The target is a cupin 2 conserved barrel domain protein from Methylococcaceae.

Target sequence: MNNNCYLKYAGMFGLPLAMLTLGISTATAQTQGKFDRKLLLEQQIELPSNSVHAKTIKVTIPAGFKTPDHTHDGPGPRYVVKGKLKVIEGDKTGVYSAGDVFWESGDVMSVENVGKGTAELIIFELAQPKQPEKK

Starting nanobody, numbered sequentially: DVQLVESGGGLVQAGGSLGLSCAASGTISKTSVMGWYRQAPGKQREMVATSNYNGEANYADSAKGRFTISRDNAKNTVYLQMNSLKPEDTAVYYCNYLLMKSGSDVAEYWGQGTQVTVSS

Here is the predicted structure of the unmutated complex.
């Protein structure tokens, strides 16, 4: 009496698992040495005006240094060139390493180098045009 | 303009202590960071310690546990107490005043430096 035999004979077994050979071949093998694009950040914004003062600022941050709480003149993405930075903006905290991009909205924020060496950060700002300085 | 005058440098034997001070001209901003940096011969200038207006301090790893930064806002003065000094602490020590008017508008001022020499 062999009920197993009948079921196995029905071939439910698996055919096909061709799936197991799916090898889910990973595309990871091809990332070096080819044209490639990766979206790091996407942000919809309202510009502060029809004309903006666009700035790119490089910041070098010594190990252990923490900025005071501050704001920026305009919003924009930031790119971590090297090091490891702890960023607090409002109630949000993030830790970013080389190659990371994060958005700054212009809220009160601080940056701390929590890495072992010097950190470098590139700031992109879209600010209102500068007003003439007072005497 | 802010002008910074360091004092307190000198020659001290290994294991000794030394206190540095830096007096700033004018009114200290509540958004300022004052601090100490050092430069040994043939090396780049490096942060040692910083203090914000509220007295929150940050230290380089080389300074932790040996050095203490403090501020006297009424005197516009920052201090660095250096204990357990080592020959590798030999450097010119510079006072720094960092004024962040905003994250996009930063003014930075330096003292002329004071020599610290630690003999073995």
């Amino acid at each position: 009496m062999n009920n197993n035999c009948y079921l196995k004979y029905a071939g439910m077994f698996g055919l096909p698992l061709a799936m197991l050979t799916l090898g889910i071949s990973t595309a990871t093998a091809q990332t070096q040495g080819k044209f490639d694009r990766k979206l790091l950040l996407e942000q919809q914004i309202e510009l502060p005006s029809n004309s903006v003062h666009a700035k790119t600022i490089k910041v070098t941050i010594p190990a252990g240094f923490k900025t005071p709480d501050h704001t920026h003149d305009g919003p924009g993405p930031r790119y971590v060139v090297k090091g490891k930075l702890k960023v607090i903006e409002g109630d949000k905290t993030g830790v970013y390493s080389a190659g990371d991009v994060f958005w700054e909205s212009g809220d009160v924020m601080s940056v701390e180098n929590v890495g072992k060496g010097t950190a470098e950060l590139i700031i992109f700002e879209l600010a209102q045009p500068k007003q003439p300085e007072k005497k | 303009d802010v002008q910074l005058v360091e004092s307190g440098g000198g020659l001290v034997q290994a294991g000794g202590s030394l206190g540095l001070s830096c007096a700033a001209s004018g009114t200290i901003s509540k958004t300022s960071v004052m601090g100490w940096y050092r430069q040994a011969p043939g090396k780049q200038r490096e942060m040692v310690a910083t203090s914000n207006y509220n007295g929150e301090a940050n230290y380089a790893d080389s300074a932790k546990g040996r050095f203490t930064i403090s501020r006297d806002n009424a005197k516009n003065t920052v201090y660095l107490q250096m204990n357990s000094l080592k020959p590798e602490d030999t450097a010119v020590y510079y006072c720094n005043y960092l004024l962040m008017k905003s994250g996009s508008d930063v003014a930075e001022y330096w003292g002329q430096g004071t020599q610290v020499t630690v003999s073995s």

Every structure and binding effect described here is a computational prediction, not a measurement.

## Variant 1: S104H

The binder's S104, in CDR3, hydrogen-bonds to target E125. Histidine here is predicted to destabilize the complex. The variant has no reliably modelled binding position, so any reason is a guess, though the ring may be too bulky.

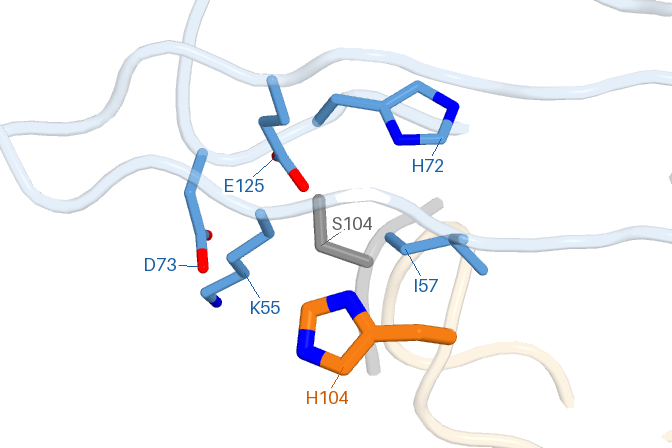
S104H near target K55, H72, D73 and E125, with the old side chain gray, the new one orange and target residues blue. The close-ups each come from a single predicted structure, whose polar contacts are dashed; a bond that most other predictions lack is treated as absent in the text.

## Variant 2: T31S

T31, in CDR1, only grazes target P68. The mutation is predicted to be neutral and is not kept. Serine makes the same faint contact, so the methyl group probably contributes little. Binder S104 gains a hydrogen bond to target D73 without apparent benefit.

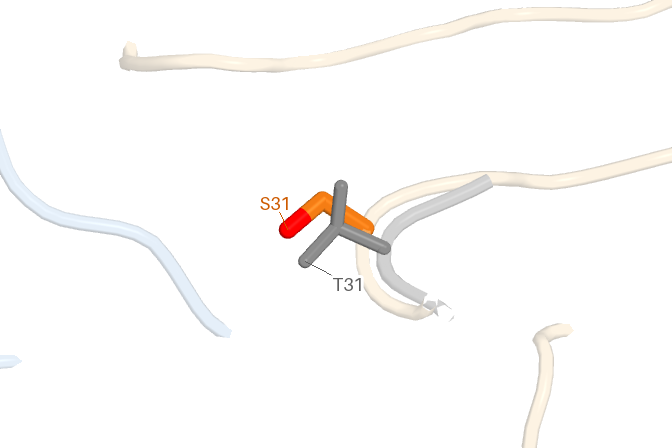
T31S, with no target residue close enough to draw.

## Variant 3: N54D

N54, in CDR2, has no consistent contact with the target. Aspartate gives a predicted gain, making this the best design so far. D54 has no consistent contact either, so the contacts don't explain the result.

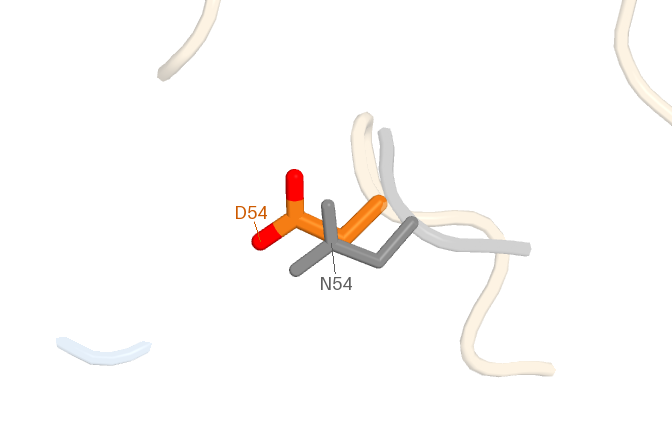
N54D, with no target residue within drawing range.

## Variant 4: G103D

G103, in CDR3, hydrogen-bonds to target T71, backbone to backbone. The aspartate variant is predicted to bind more weakly.

D103 keeps that bond, forms a salt bridge with target K55, touches I57 and H72, and bonds to the D73 backbone. However, it sits near the negative charges of D73 and E125, and binder S104 loses its contacts with both. Repulsion and a disturbed neighbour may outweigh the new contacts.

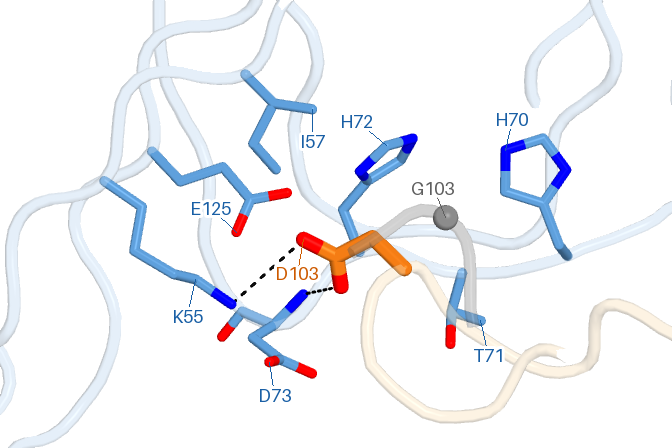
G103D among target K55, I57, T71, H72, D73 and E125.

## Variant 5: G103Y

Tyrosine now replaces the glycine that pairs with target T71. The predicted loss is large. Y103 lies against target H72 and I123, but the backbone bond disappears, as do the contacts of binder S104 with target D73 and binder M47 with target F65. Accommodating the ring seems to unseat the binder.

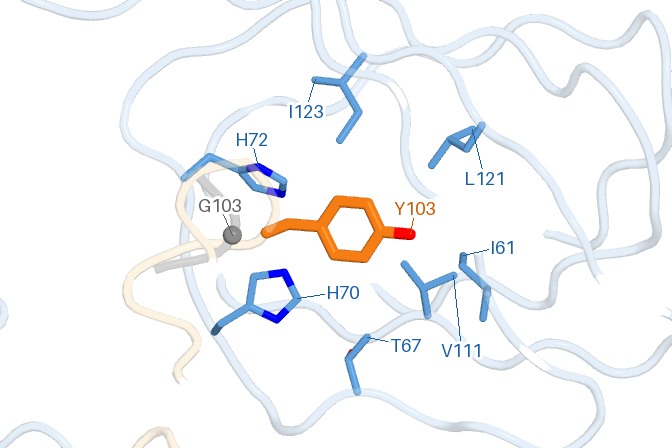
G103Y near target H70, H72 and I123.

## Variant 6: S104D

In the best design so far, S104 hydrogen-bonds to target H72, E125 and the backbone of D73, and rests against D73. Aspartate is predicted to stabilize the complex and is carried forward with N54D.

D104 forms a salt bridge with target K55 while keeping the D73 backbone bond and staying against H72 and D73. Like D103, it lies near acidic D73 and E125, so repulsion alone is unlikely to explain the loss with G103D. Position 104 probably lets a short acid reach K55 without sacrificing the glycine.

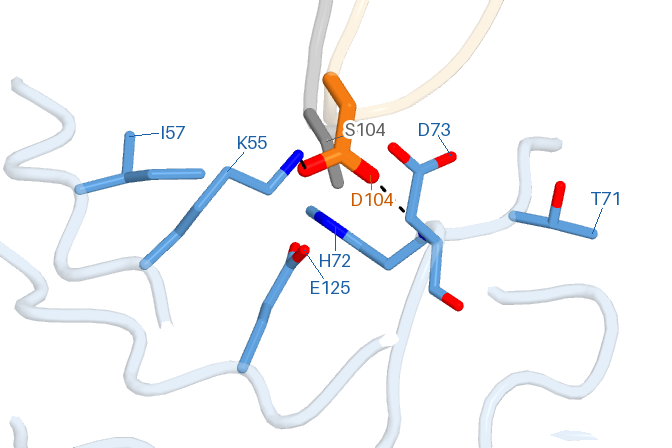
S104D beside target K55, H72, D73 and E125.

## Variant 7: S102D

S102, in CDR3, brushes target H70 and T71. Aspartate is predicted to be strongly deleterious. No dependable model of the complex emerges, leaving the cause open, although another charge so near D104 could disturb the loop.

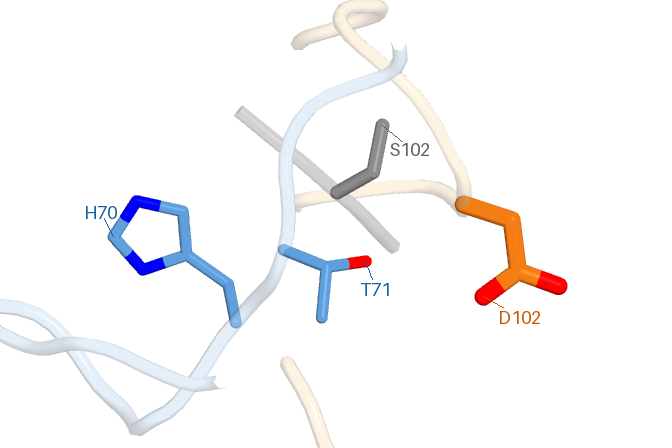
S102D next to target H70 and T71.

## Variant 8: S102Y

The same serine, lightly touching target H70 and T71, becomes tyrosine. This is a predicted loss. Y102 merely skims T71, although binder K101 and G103 gain hydrogen bonds to T71 and binder N58 gains one to target E112. These contacts don't explain the loss. Since aspartate also fares poorly, the loop may need a small residue here.

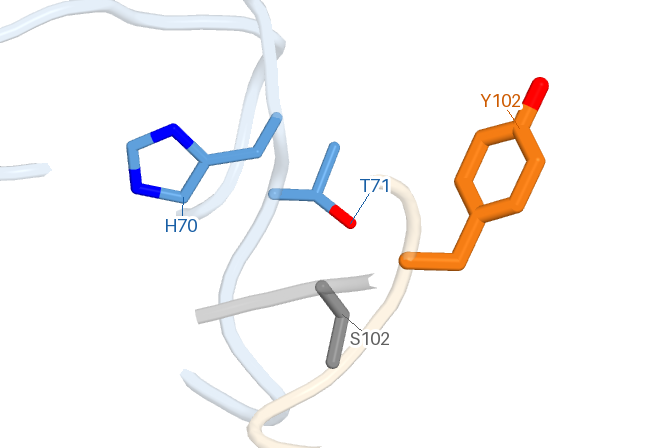
S102Y next to target H70 and T71.

## Variant 9: T50I

T50, in CDR2, rests against target F65. With isoleucine, the design is predicted to bind more weakly. I50 still touches F65, so the contacts offer no clear reason. A greasier side chain might seem suited to phenylalanine, but there may be too little room.

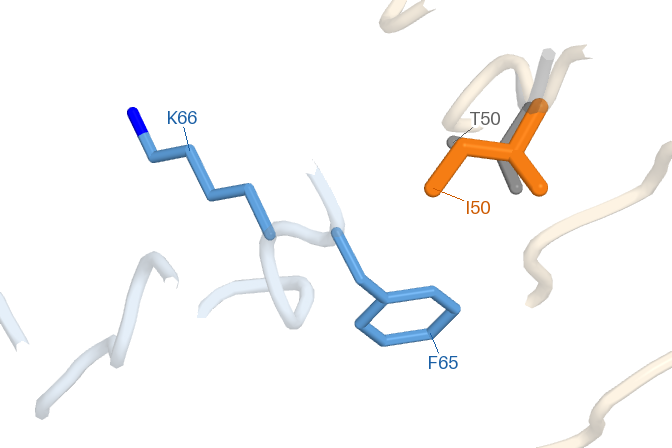
T50I beside target F65 and K66.

## Variant 10: G103Y

Tyrosine replaces G103, the backbone partner of target T71, this time with D104 present. It is predicted to destabilize the complex severely. The binder's placement is too uncertain to assign contacts, but D104 evidently does not make the ring tolerable.

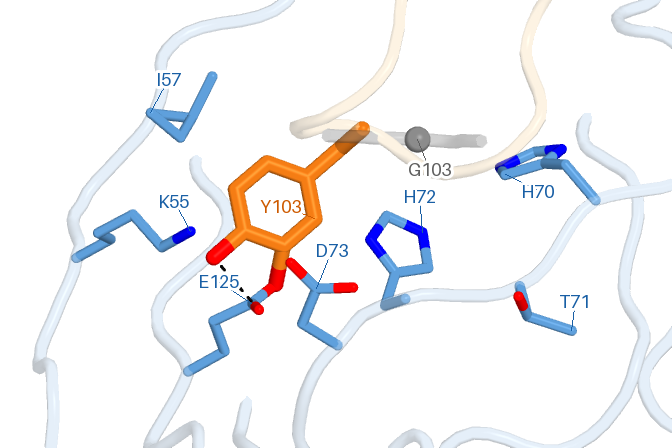
G103Y near target I57, T71, H72 and D73.

## Variant 11: N52Q

N52, in CDR2, makes no lasting target contact. Glutamine is predicted to be beneficial and joins N54D and S104D in the best design so far.

Q52 hydrogen-bonds to the backbone of target K66 and T67, and binder N58 gains a bond to target E112. The extra methylene probably lets the amide reach a loop that asparagine falls short of.

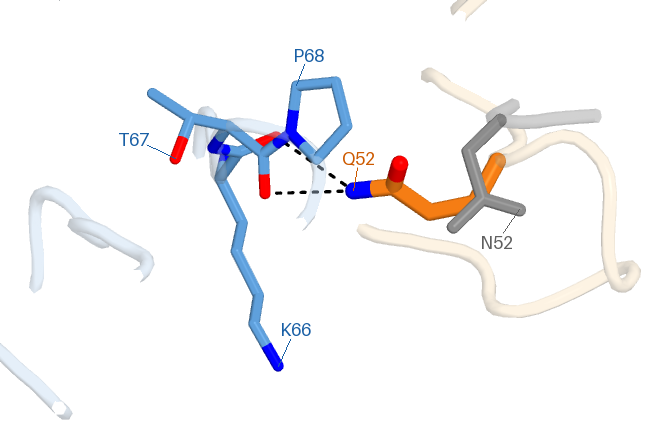
N52Q alongside target K66, T67 and P68.

## Variant 12: G103Y

With Q52 in place, G103 still pairs with the backbone of target T71, and tyrosine is tried again. The variant is predicted to bind much more weakly.

Y103 keeps the T71 bond and touches target I57 and H72, yet binder D104 loses its hold on target D73, and binder M100 leaves target T67. Preserving the backbone bond is therefore not enough. All the mutations at 103 suggest that a side chain here disrupts the surrounding loop.

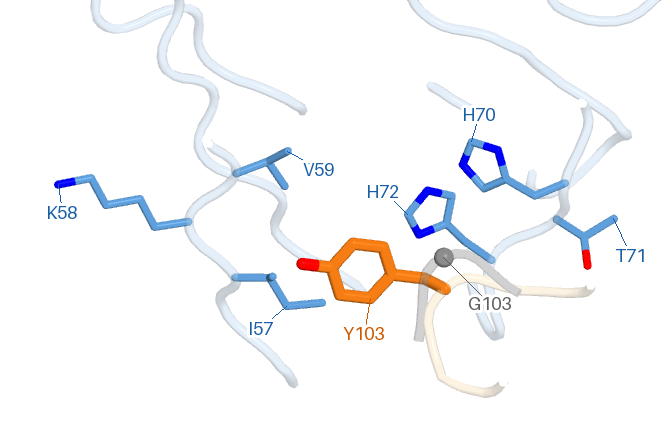
G103Y near target I57, T71 and H72.

## Variant 13: Q52M

Q52 hydrogen-bonds to the backbone of target K66 and T67. Methionine leaves predicted binding about the same, so glutamine stays. M52 instead lies against target K66 and P68, and binder N58 loses its bond to target E112. Nonpolar contact apparently compensates, suggesting that reach matters more than polarity here.

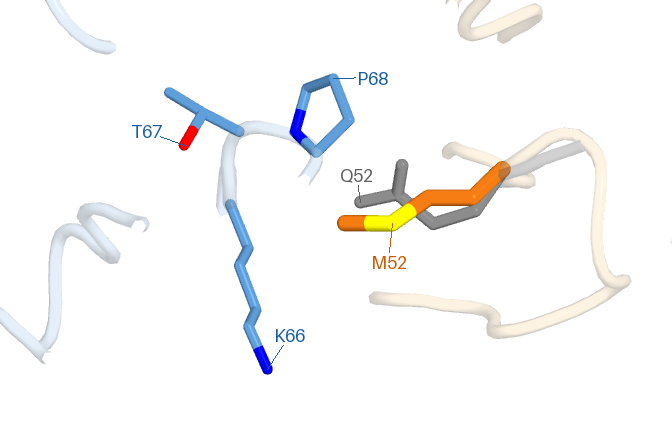
Q52M near target K66, T67 and P68, with the old binder overlaid on the new pose.

## Variant 14: N58T

N58, in CDR2, hydrogen-bonds to target E112. Threonine is predicted to be deleterious. T58 bonds to the backbone of target G64 instead, while target F65 gains contact with binder V33 and loses it with M47. The E112 bond also vanished with Q52M at no evident cost, so the shift around F65 may matter more.

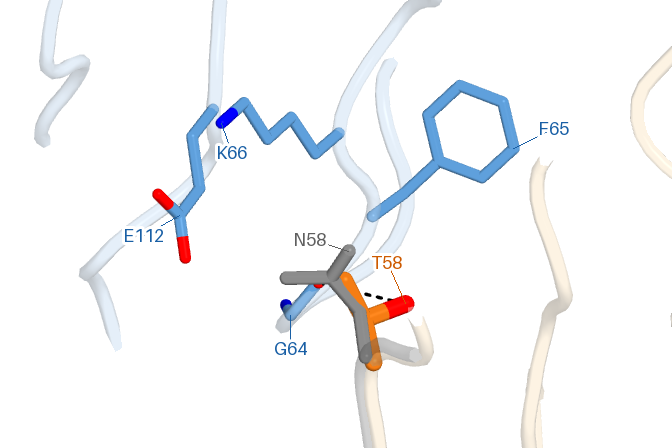
N58T near target G64, F65 and E112.

## Variant 15: Y59K

Y59, in CDR2, makes only glancing contact with target G64. Lysine is predicted to be neutral and is not adopted. K59 is just as peripheral, and the bond between binder N58 and target E112 again proves dispensable.

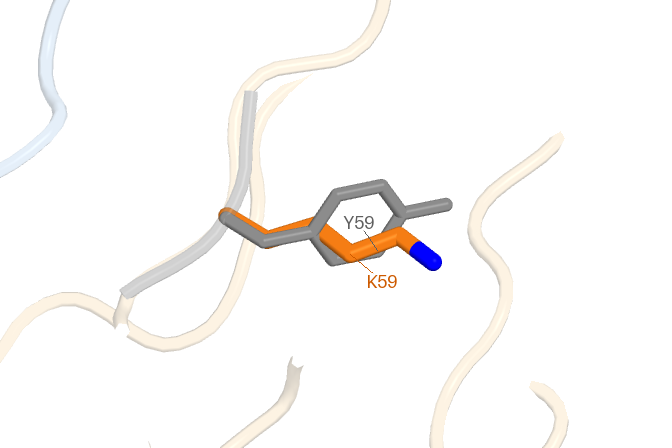
Y59K, with no target residue near enough to show.

## What the target wants

The best design overall carries N52Q, N54D and S104D and is predicted to bind much more tightly than the starting nanobody, with a confidently modelled interface.

Final sequence: DVQLVESGGGLVQAGGSLGLSCAASGTISKTSVMGWYRQAPGKQREMVATSQYDGEANYADSAKGRFTISRDNAKNTVYLQMNSLKPEDTAVYYCNYLLMKSGDDVAEYWGQGTQVTVSS

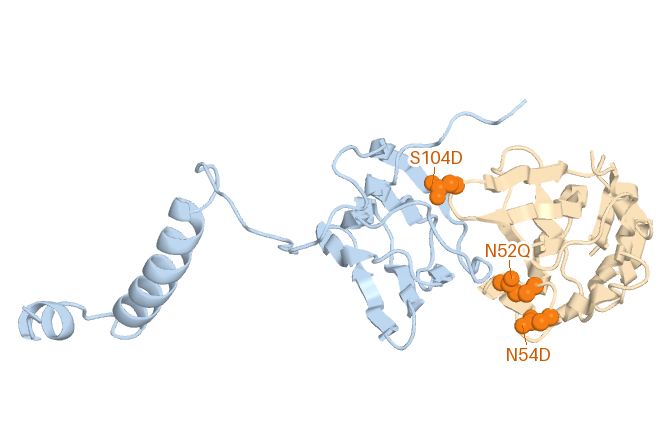
The final complex, with the target pale blue, the binder pale orange and the mutated side chains as orange spheres.

The modelled interface follows the target's loops from G64 to D73. Binder M47, T50 and L98 surround target F65, V33 meets P68, and M100 covers T67, P68 and H70. Binder E56 forms a salt bridge with target K66. Of these binder positions, only 50 was varied, and threonine is preferred to isoleucine.

In CDR3, the predictions favor serine at 102, glycine at 103 to pair with target T71, and aspartate at 104 to reach target K55. In CDR2, they favor a long, flexible glutamine or methionine at 52, asparagine over threonine at 58, and aspartate at 54 for reasons that remain unclear. Positions 31 and 59 tolerate the mutations tried.

The predictions argue against rings at 102 through 104 and against acids at 102 or 103. A new contact seems of little use if it dislodges the neighbouring residues.